The target was monooxygenase ycnE from Legionella.

Target sequence: MITVFATLTAKAGRESEVKEALLALVKPTRQESGCIEYHFYQGQDNPCEFVCFEKWESRAHLDQHRQANHLRACLAKIEIWLGKPVTMIISDKISA

Starting binder sequence: MTYEELSDEEKADVQESKASGLAQFSDVSLAEMREEAKDASIDLEDVAEYAFGVDSLDDLDEELADYVYVMAYVIVYGYSI

Predicted starting complex, target first:
């Protein structure tokens, strides 16, 4: 089981466009093989900040997701609106 | 489409995103990104369409085509969501 946290930062004034594109990604991603959880969160104090929480059955499923057309289309659409490089942490849950 | 046809805001967005992509891979030149993006599993024509609304990379001038190559490189090699 693979847990992923990704952070995105929209440029000021672009948070609504980024949010719309990210929300459109949810349904196609949850239909992928091996997707256990896939959720977006928006910062309350800074609405330009977004976090994706993901769980995948295996590293191979995550690798397939990275090649998915719906993901690459979304990233191609929003890249111009991001103010910082996306960060990603592949992680283990350390609490029960 | 040419870079000079963009609004001032669009020009700034293009330059900022291109510079950010190049900075993420400080040991990779634009020429290398160009070649790797052509061999990548991403469709460059789709990237051009989503970024600039054109049907083909050939419809972009060199400045905007270089943006497409940098963006494609970042998408394939940089991150996932």
């Amino acid at each position: 089981m693979i847990t992923v946290f990704a952070t995105l930062t929209a440029k000021a004034g672009r948070e609504s466009e980024v949010k719309e594109a990210l929300l459109a990604l949810v349904k196609p991603t949850r239909q992928e093989s091996g997707c256990i959880e896939y959720h977006f969160y928006q910062g309350q104090d800074n609405p330009c900040e977004f976090v994706c929480f993901e769980k995948w059955e295996s590293r191979a499923h995550l690798d397939q997701h990275r090649q998915a057309n719906h993901l690459r289309a979304c990233l191609a659409k929003i890249e111009i609106w991001l103010g910082k490089p996306v960060t990603m942490i592949i992680s283990d849950k350390i609490s029960a | 489409m040419t870079y000079e046809e963009l609004s001032d805001e669009e020009k700034a967005d293009v330059q900022e995103s291109k510079a950010s992509g190049l900075a993420q891979f400080s040991d990779v030149s634009l020429a290398e990104m160009r070649e790797e993006a052509k061999d990548a599993s991403i469709d460059l024509e789709d990237v051009a369409e989503y970024a600039f609304g054109v049907d083909s990379l050939d419809d972009l001038d060199e400045e905007l085509a270089d943006y497409v190559y940098v963006m494609a490189y970042v998408i394939v090699y940089g991150y996932s969501i």

All structures, and the effects of all edits, were predicted by computation rather than measured.

## Round 1

The binder edits Ser17→Val, in helix 1, and Tyr79→Ile, in the C-terminal loop, were together predicted to be harmful. Neither this variant nor the starting design could be placed reliably on the target, so contacts offered no explanation. The starting design remained the running best.

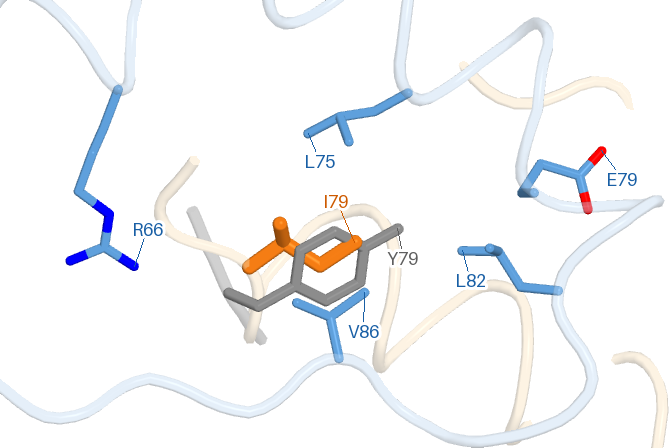
Tyr79→Ile is shown with the old side chain in gray, the new one in orange, and target residues including Arg66, Leu75 and Val86 in blue. Throughout, dashed lines are the polar contacts of just the one model drawn; some don't hold up in repeat predictions, and the text doesn't count them.

## Round 2

With Gln24→Met in binder helix 1 and Ser41→Trp in a loop, the modelled interaction got weaker. Both edits replaced polar side chains with more hydrophobic ones, but the binding geometry stayed too uncertain to interpret. Neither was kept.

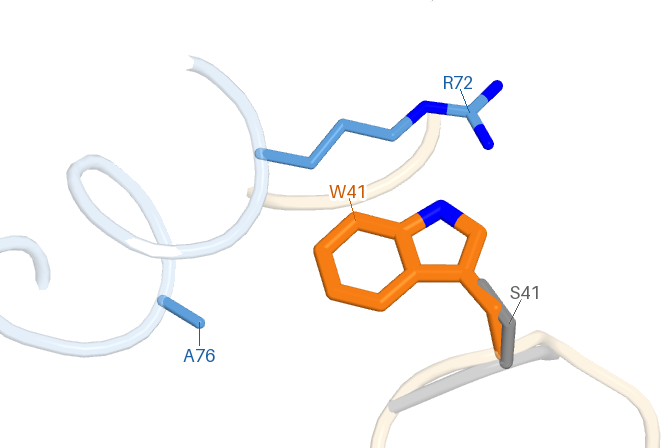
Ser41→Trp is shown near target Arg72 and Ala76, with the old binder laid onto the new pose.

## Round 3

Tyr79→Pro, alone in the binder's C-terminal loop, was predicted to stabilize the complex greatly. A well-defined pose appeared, in which Pro79 rested against target Val86, Thr87 and Met88, where a loop runs into a strand. Proline restricts the backbone and offers a compact nonpolar ring, and either property may have helped the binder's tail settle there. This variant became the running best.

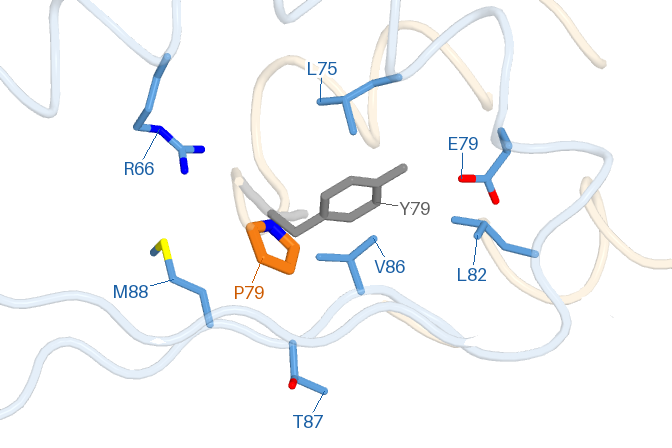
Tyr79→Pro is shown with target residues including Val86, Thr87 and Met88.

## Round 4

Tyr50→Leu in binder helix 3 and Met71→Tyr in helix 4 were predicted to be very harmful as a pair. Both original residues had leaned on a helical stretch of the target, Tyr50 on Ala73 and Ala76, and Met71 on Ala76 and Glu79. The variant had no dependable pose. A rigid ring may have fitted poorly in place of flexible methionine, but the two effects could not be separated. Both edits were dropped.

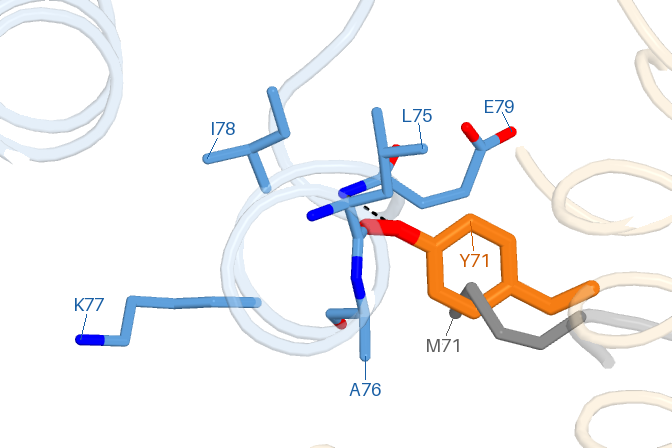
Met71→Tyr is shown beside target residues Leu75 through Glu79.

## Round 5

After Ser17→Asn in binder helix 1 and Met71→Lys in helix 4, predicted affinity fell. Ser17 had hydrogen-bonded to the backbone of target Glu79, whereas Asn17 made no lasting contact. Lys71 still touched target Glu79 but lacked methionine's contact with Ala76. Binder Glu9 also lost its salt bridge to target Arg14, and binder Asp13 its packing on target Ile80, suggesting that helix 1 had loosened. The running best was unchanged.

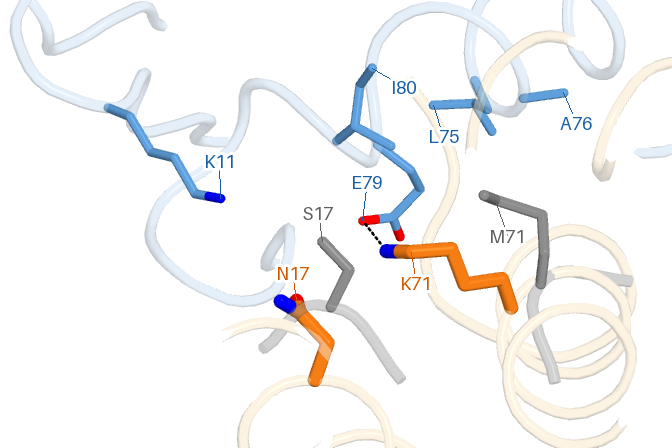
Met71→Lys and Ser17→Asn are shown with target residues including Ala76, Glu79 and Ile80.

## Round 6

Val14→Ser in binder helix 1, combined with Gly78→Gln in the C-terminal loop, was predicted to destabilize the complex severely. Val14 had only grazed target Ile80, while the Gly78 backbone had hydrogen-bonded to target Arg66. The edited binder could not be positioned with confidence and was discarded. Glycine may have allowed a backbone shape that glutamine disfavors, although the loss of valine could also have mattered.

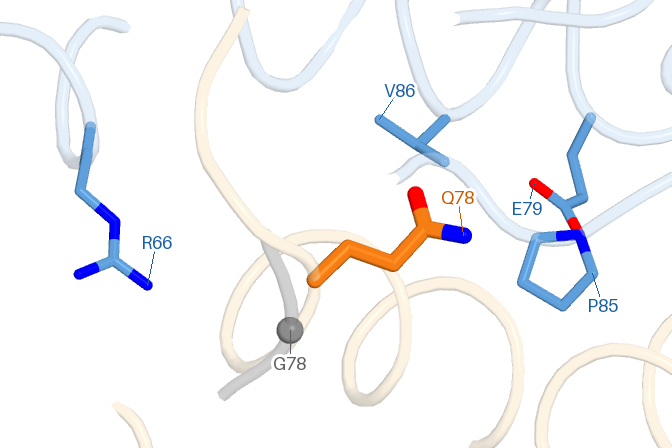
Gly78→Gln is shown with target Arg66, Glu79, Pro85 and Val86.

## Round 7

The single edit Ile75→Glu, in binder helix 4, made the modelled interaction much weaker. Ile75 had nestled against target Arg72, Leu75 and Ala76, and with glutamate no clear pose remained. Despite the nearby arginine, this site appeared to favor nonpolar packing, probably because a carboxylate is costly to bury against leucine and alanine. Ile75 was retained.

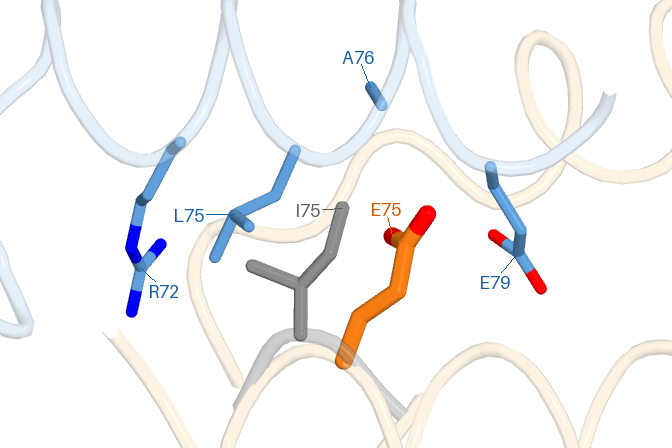
Ile75→Glu is shown with target Arg72, Leu75, Ala76 and Glu79.

## Round 8

Glu9→Asp in binder helix 1 was paired with Tyr50→Phe in helix 3, and predicted affinity fell sharply. Glu9 had formed a salt bridge with target Arg14, and Tyr50 had covered target Ala73 and Ala76. The edits only shortened an acidic side chain and removed a hydroxyl, yet the binder's placement became uncertain. The earlier contacts did not readily explain so large an effect, and neither edit was carried forward.

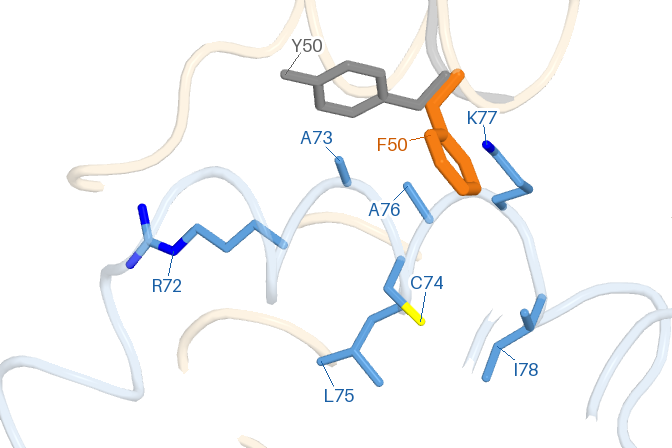
Tyr50→Phe is shown near target Ala73 and Ala76, with the variant laid onto the earlier design's pose.

## Round 9

The binder loop edits Thr2→Ser, Ala40→Asp, Ile42→Leu and Pro79→Glu were jointly predicted to be very harmful. Thr2 and Ala40 had made no consistent contact, while Ile42 had lain against target Arg72, and Pro79 against target Val86, Thr87 and Met88. No reliable pose survived. Given round 3, the loss of proline was the likeliest cause, though it was not isolated here. The running best stood.

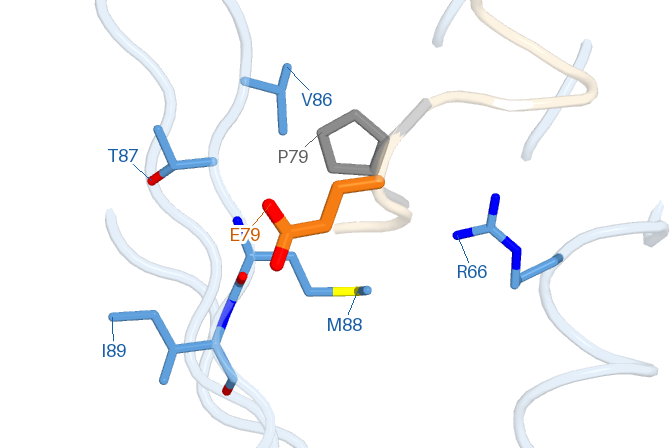
Pro79→Glu is shown near target Val86, Thr87 and Met88, with the variant superimposed on the earlier design's pose.

## Round 10

With Glu36→Gln in binder helix 2 and Met71→Ile in helix 4, the modelled interaction got stronger. Position 36 had no persistent target contact before or after. Ile71 kept methionine's contact with target Glu79 but not that with Ala76, and binder Tyr67 gained a hydrogen bond to the backbone of target Ile80. The shorter, branched side chain may have let helix 4 sit more favorably, although Gln36 could have contributed. Both edits entered the running best.

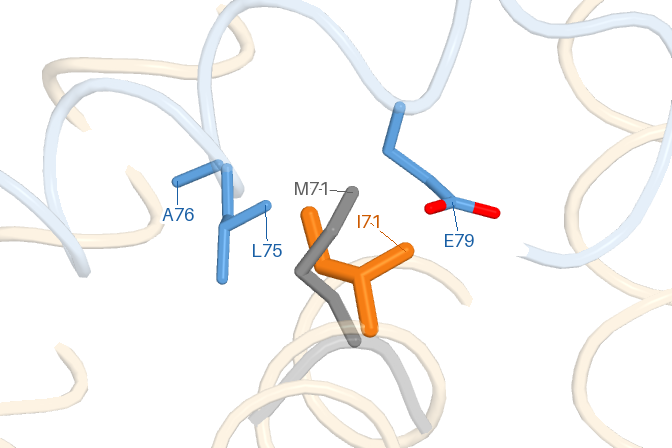
Met71→Ile is shown with target Leu75, Ala76 and Glu79.

## Round 11

Asp13→Trp in helix 1 and Ile81→Met at the binder's C-terminus were predicted to destabilize the complex greatly. Asp13 had formed salt bridges with target Lys11 and Arg14 and touched Ile80. Ile81 had filled a hydrophobic pocket of target Ala6, Leu8, Leu25, Phe40, Leu71 and Leu75, its backbone hydrogen-bonding to target Tyr38 and His65. The variant lacked a credible pose and was rejected. Lost charge pairing, a poorer pocket fit or both could have been responsible.

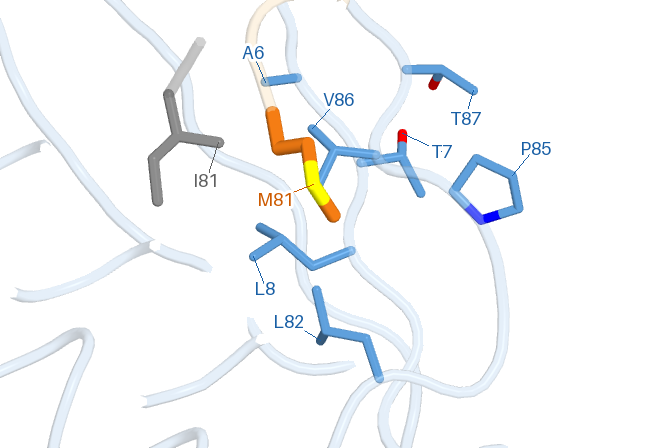
Ile81→Met is shown near target Ala6, Leu8 and Val86, with the variant laid onto the earlier design's pose.

## Round 12

When Ile75→Glu in binder helix 4 was combined with Ile81→Val at the C-terminus, predicted affinity fell steeply. The isoleucines had occupied the target surface around Leu75 and the hydrophobic pocket, respectively, and without them the pose was unresolved. Because Ile75→Glu alone had been very harmful in the round 7 prediction, little could be inferred about valine. Neither edit was kept.

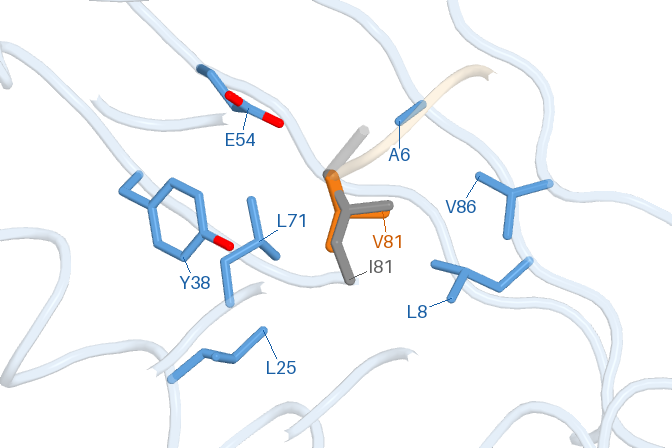
Ile81→Val is shown with target residues including Ala6, Leu8, Leu25 and Leu71.

## Round 13

The binder received Glu5→Asp and Ala40→Met in loops, Glu16→Asp in helix 1 and Ala65→Lys in helix 4, a set predicted to be helpful. Only position 16 steadily engaged the target, and aspartate preserved glutamate's salt bridge to target Lys11. The contacts therefore did not explain the gain. All four edits were carried forward.

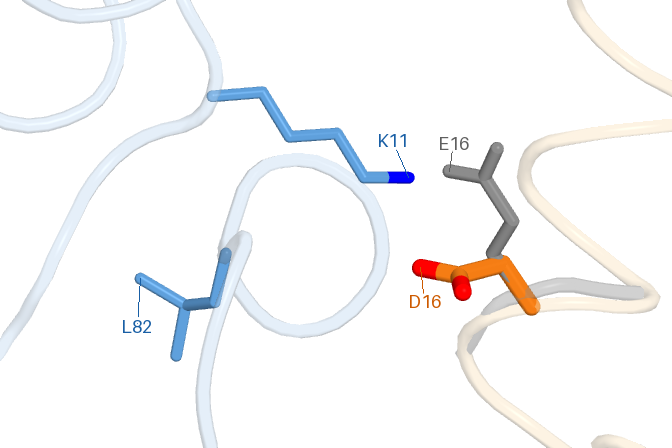
Glu16→Asp is shown with target Lys11 and Leu82.

## Round 14

Asp16→Glu in binder helix 1 and Ile75→Phe in helix 4 left the modelled interaction far weaker. Asp16 had paired with target Lys11, and Ile75 had fitted against target Arg72, Leu75 and Ala76, but the variant had no trustworthy pose. Since Glu16 had formed the same salt bridge earlier, crowding by the phenyl ring seemed the more plausible cause, though it was not tested alone. The running best was retained.

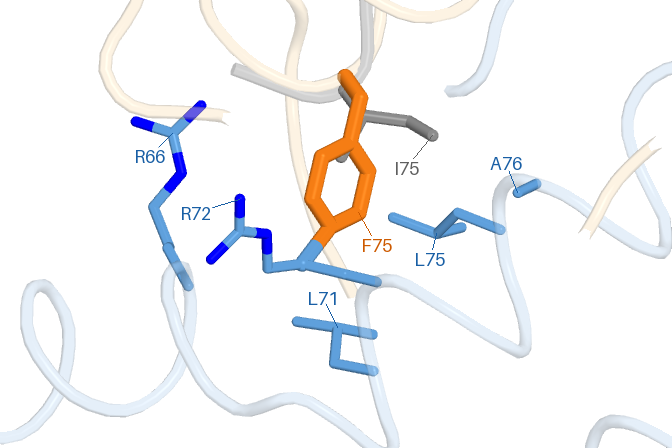
Ile75→Phe is shown with target residues including Arg72, Leu75 and Ala76.

## Round 15

Ala51→Leu, in binder helix 3, was predicted to be harmful. Alanine had only brushed target Ala76, whereas leucine packed against it, as binder Ile71 now did too. However, binder Ser17 lost its hydrogen bond to the backbone of target Glu79. The added bulk may have shifted the binder, gaining local packing at the expense of a polar contact elsewhere. Ala51 was kept.

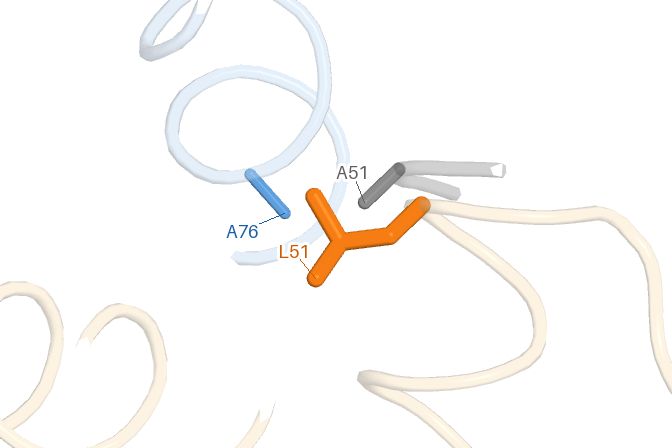
Ala51→Leu is shown beside target Ala76.

## Round 16

Ile81→Ser, at the binder's C-terminus, was predicted to destabilize the complex. Serine kept the backbone hydrogen bonds to target Tyr38 and His65 and also bonded to target Glu54, but gave up the hydrophobic pocket contacts. Binder Ser80 gained a backbone hydrogen bond to target Arg66, while binder Pro79 lost contact with target Val86. The new polar bonds apparently could not repay the loss of a buried nonpolar side chain, and the edit was dropped.

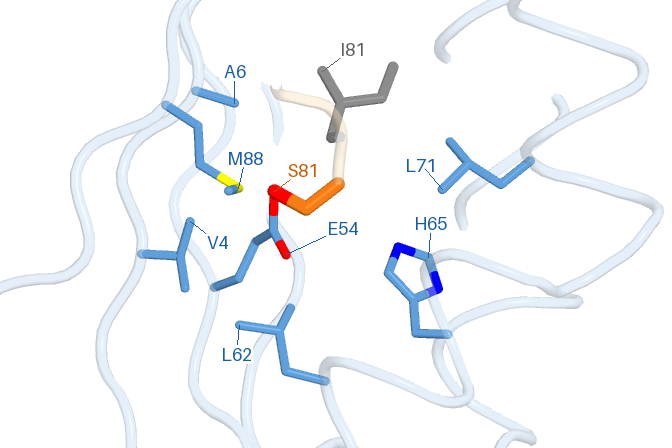
Ile81→Ser is shown with target residues including Ala6, Glu54, His65 and Leu71.

## Round 17

With Glu9→Ala in binder helix 1 and Tyr50→Glu in helix 3, predicted affinity rose. Glu9 had by then been only marginally in contact with target Arg14, and Ala9 had no stable partner. Glu50 still lay against target Ala73 and Ala76 but lacked tyrosine's hydrogen bond to target Asn69. Binder Ser41 also lost a hydrogen bond to target Arg72. These losses did not explain the gain, although glutamate may have suited the positive charge of nearby target Arg72 and Lys77. Both edits were kept.

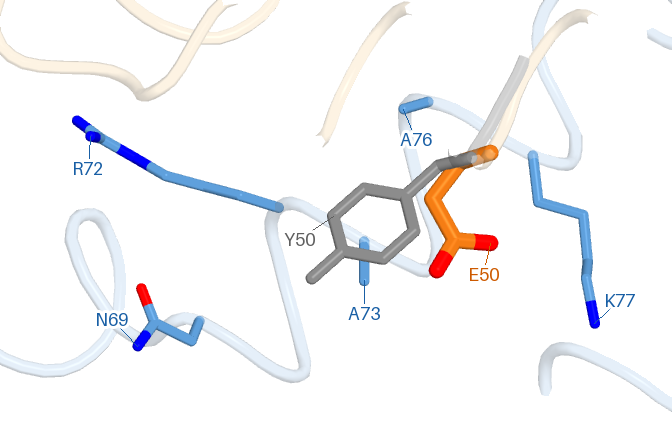
Tyr50→Glu is shown with target Asn69, Arg72, Ala73, Ala76 and Lys77.

## Overall best design

The round 17 variant was the best overall, with a far stronger modelled interaction than the starting design. It carried Glu5→Asp, Glu9→Ala, Glu16→Asp, Glu36→Gln, Ala40→Met, Tyr50→Glu, Ala65→Lys, Met71→Ile and Tyr79→Pro, and its interface was predicted with confidence.

Final binder sequence: MTYEDLSDAEKADVQDSKASGLAQFSDVSLAEMREQAKDMSIDLEDVAEEAFGVDSLDDLDEELKDYVYVIAYVIVYGPSI

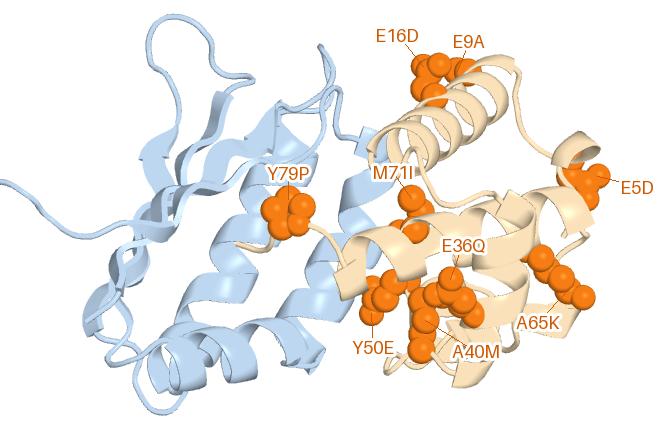
The whole final complex is shown with the target in pale blue, the binder in pale orange, and side chains that differ from the start as orange spheres.

## What the predictions favored

The predictions favored a binder anchored by its C-terminal tail. Proline at position 79, against target Val86, Thr87 and Met88, gave the only large gain, and isoleucine at 81 filled the target's hydrophobic pocket while its backbone bonded to Tyr38 and His65. Binder Gly78 and Ser80 added hydrogen bonds to target Arg66.

Along the target's helical surface from Arg72 to Ile80, the preferred binder had branched aliphatic isoleucines at 71 and 75, a small alanine at 51, and a serine at 17 that reached the target backbone. Acidic binder residues at 13 and 16 complemented target Lys11, and glutamate was accommodated at 50. Of these positions, only 51 and 75 were edited alone, so the other preferences were less certain.

The predictions argued most directly against a negative charge at binder position 75, a small polar side chain at 81 and added bulk at 51. Combined edits also cautioned against aromatic rings at 71 or 75 and against replacing Asp13, Gly78 or Pro79. New contacts were not favored when they came at the cost of the filled pocket or the Ser17 hydrogen bond.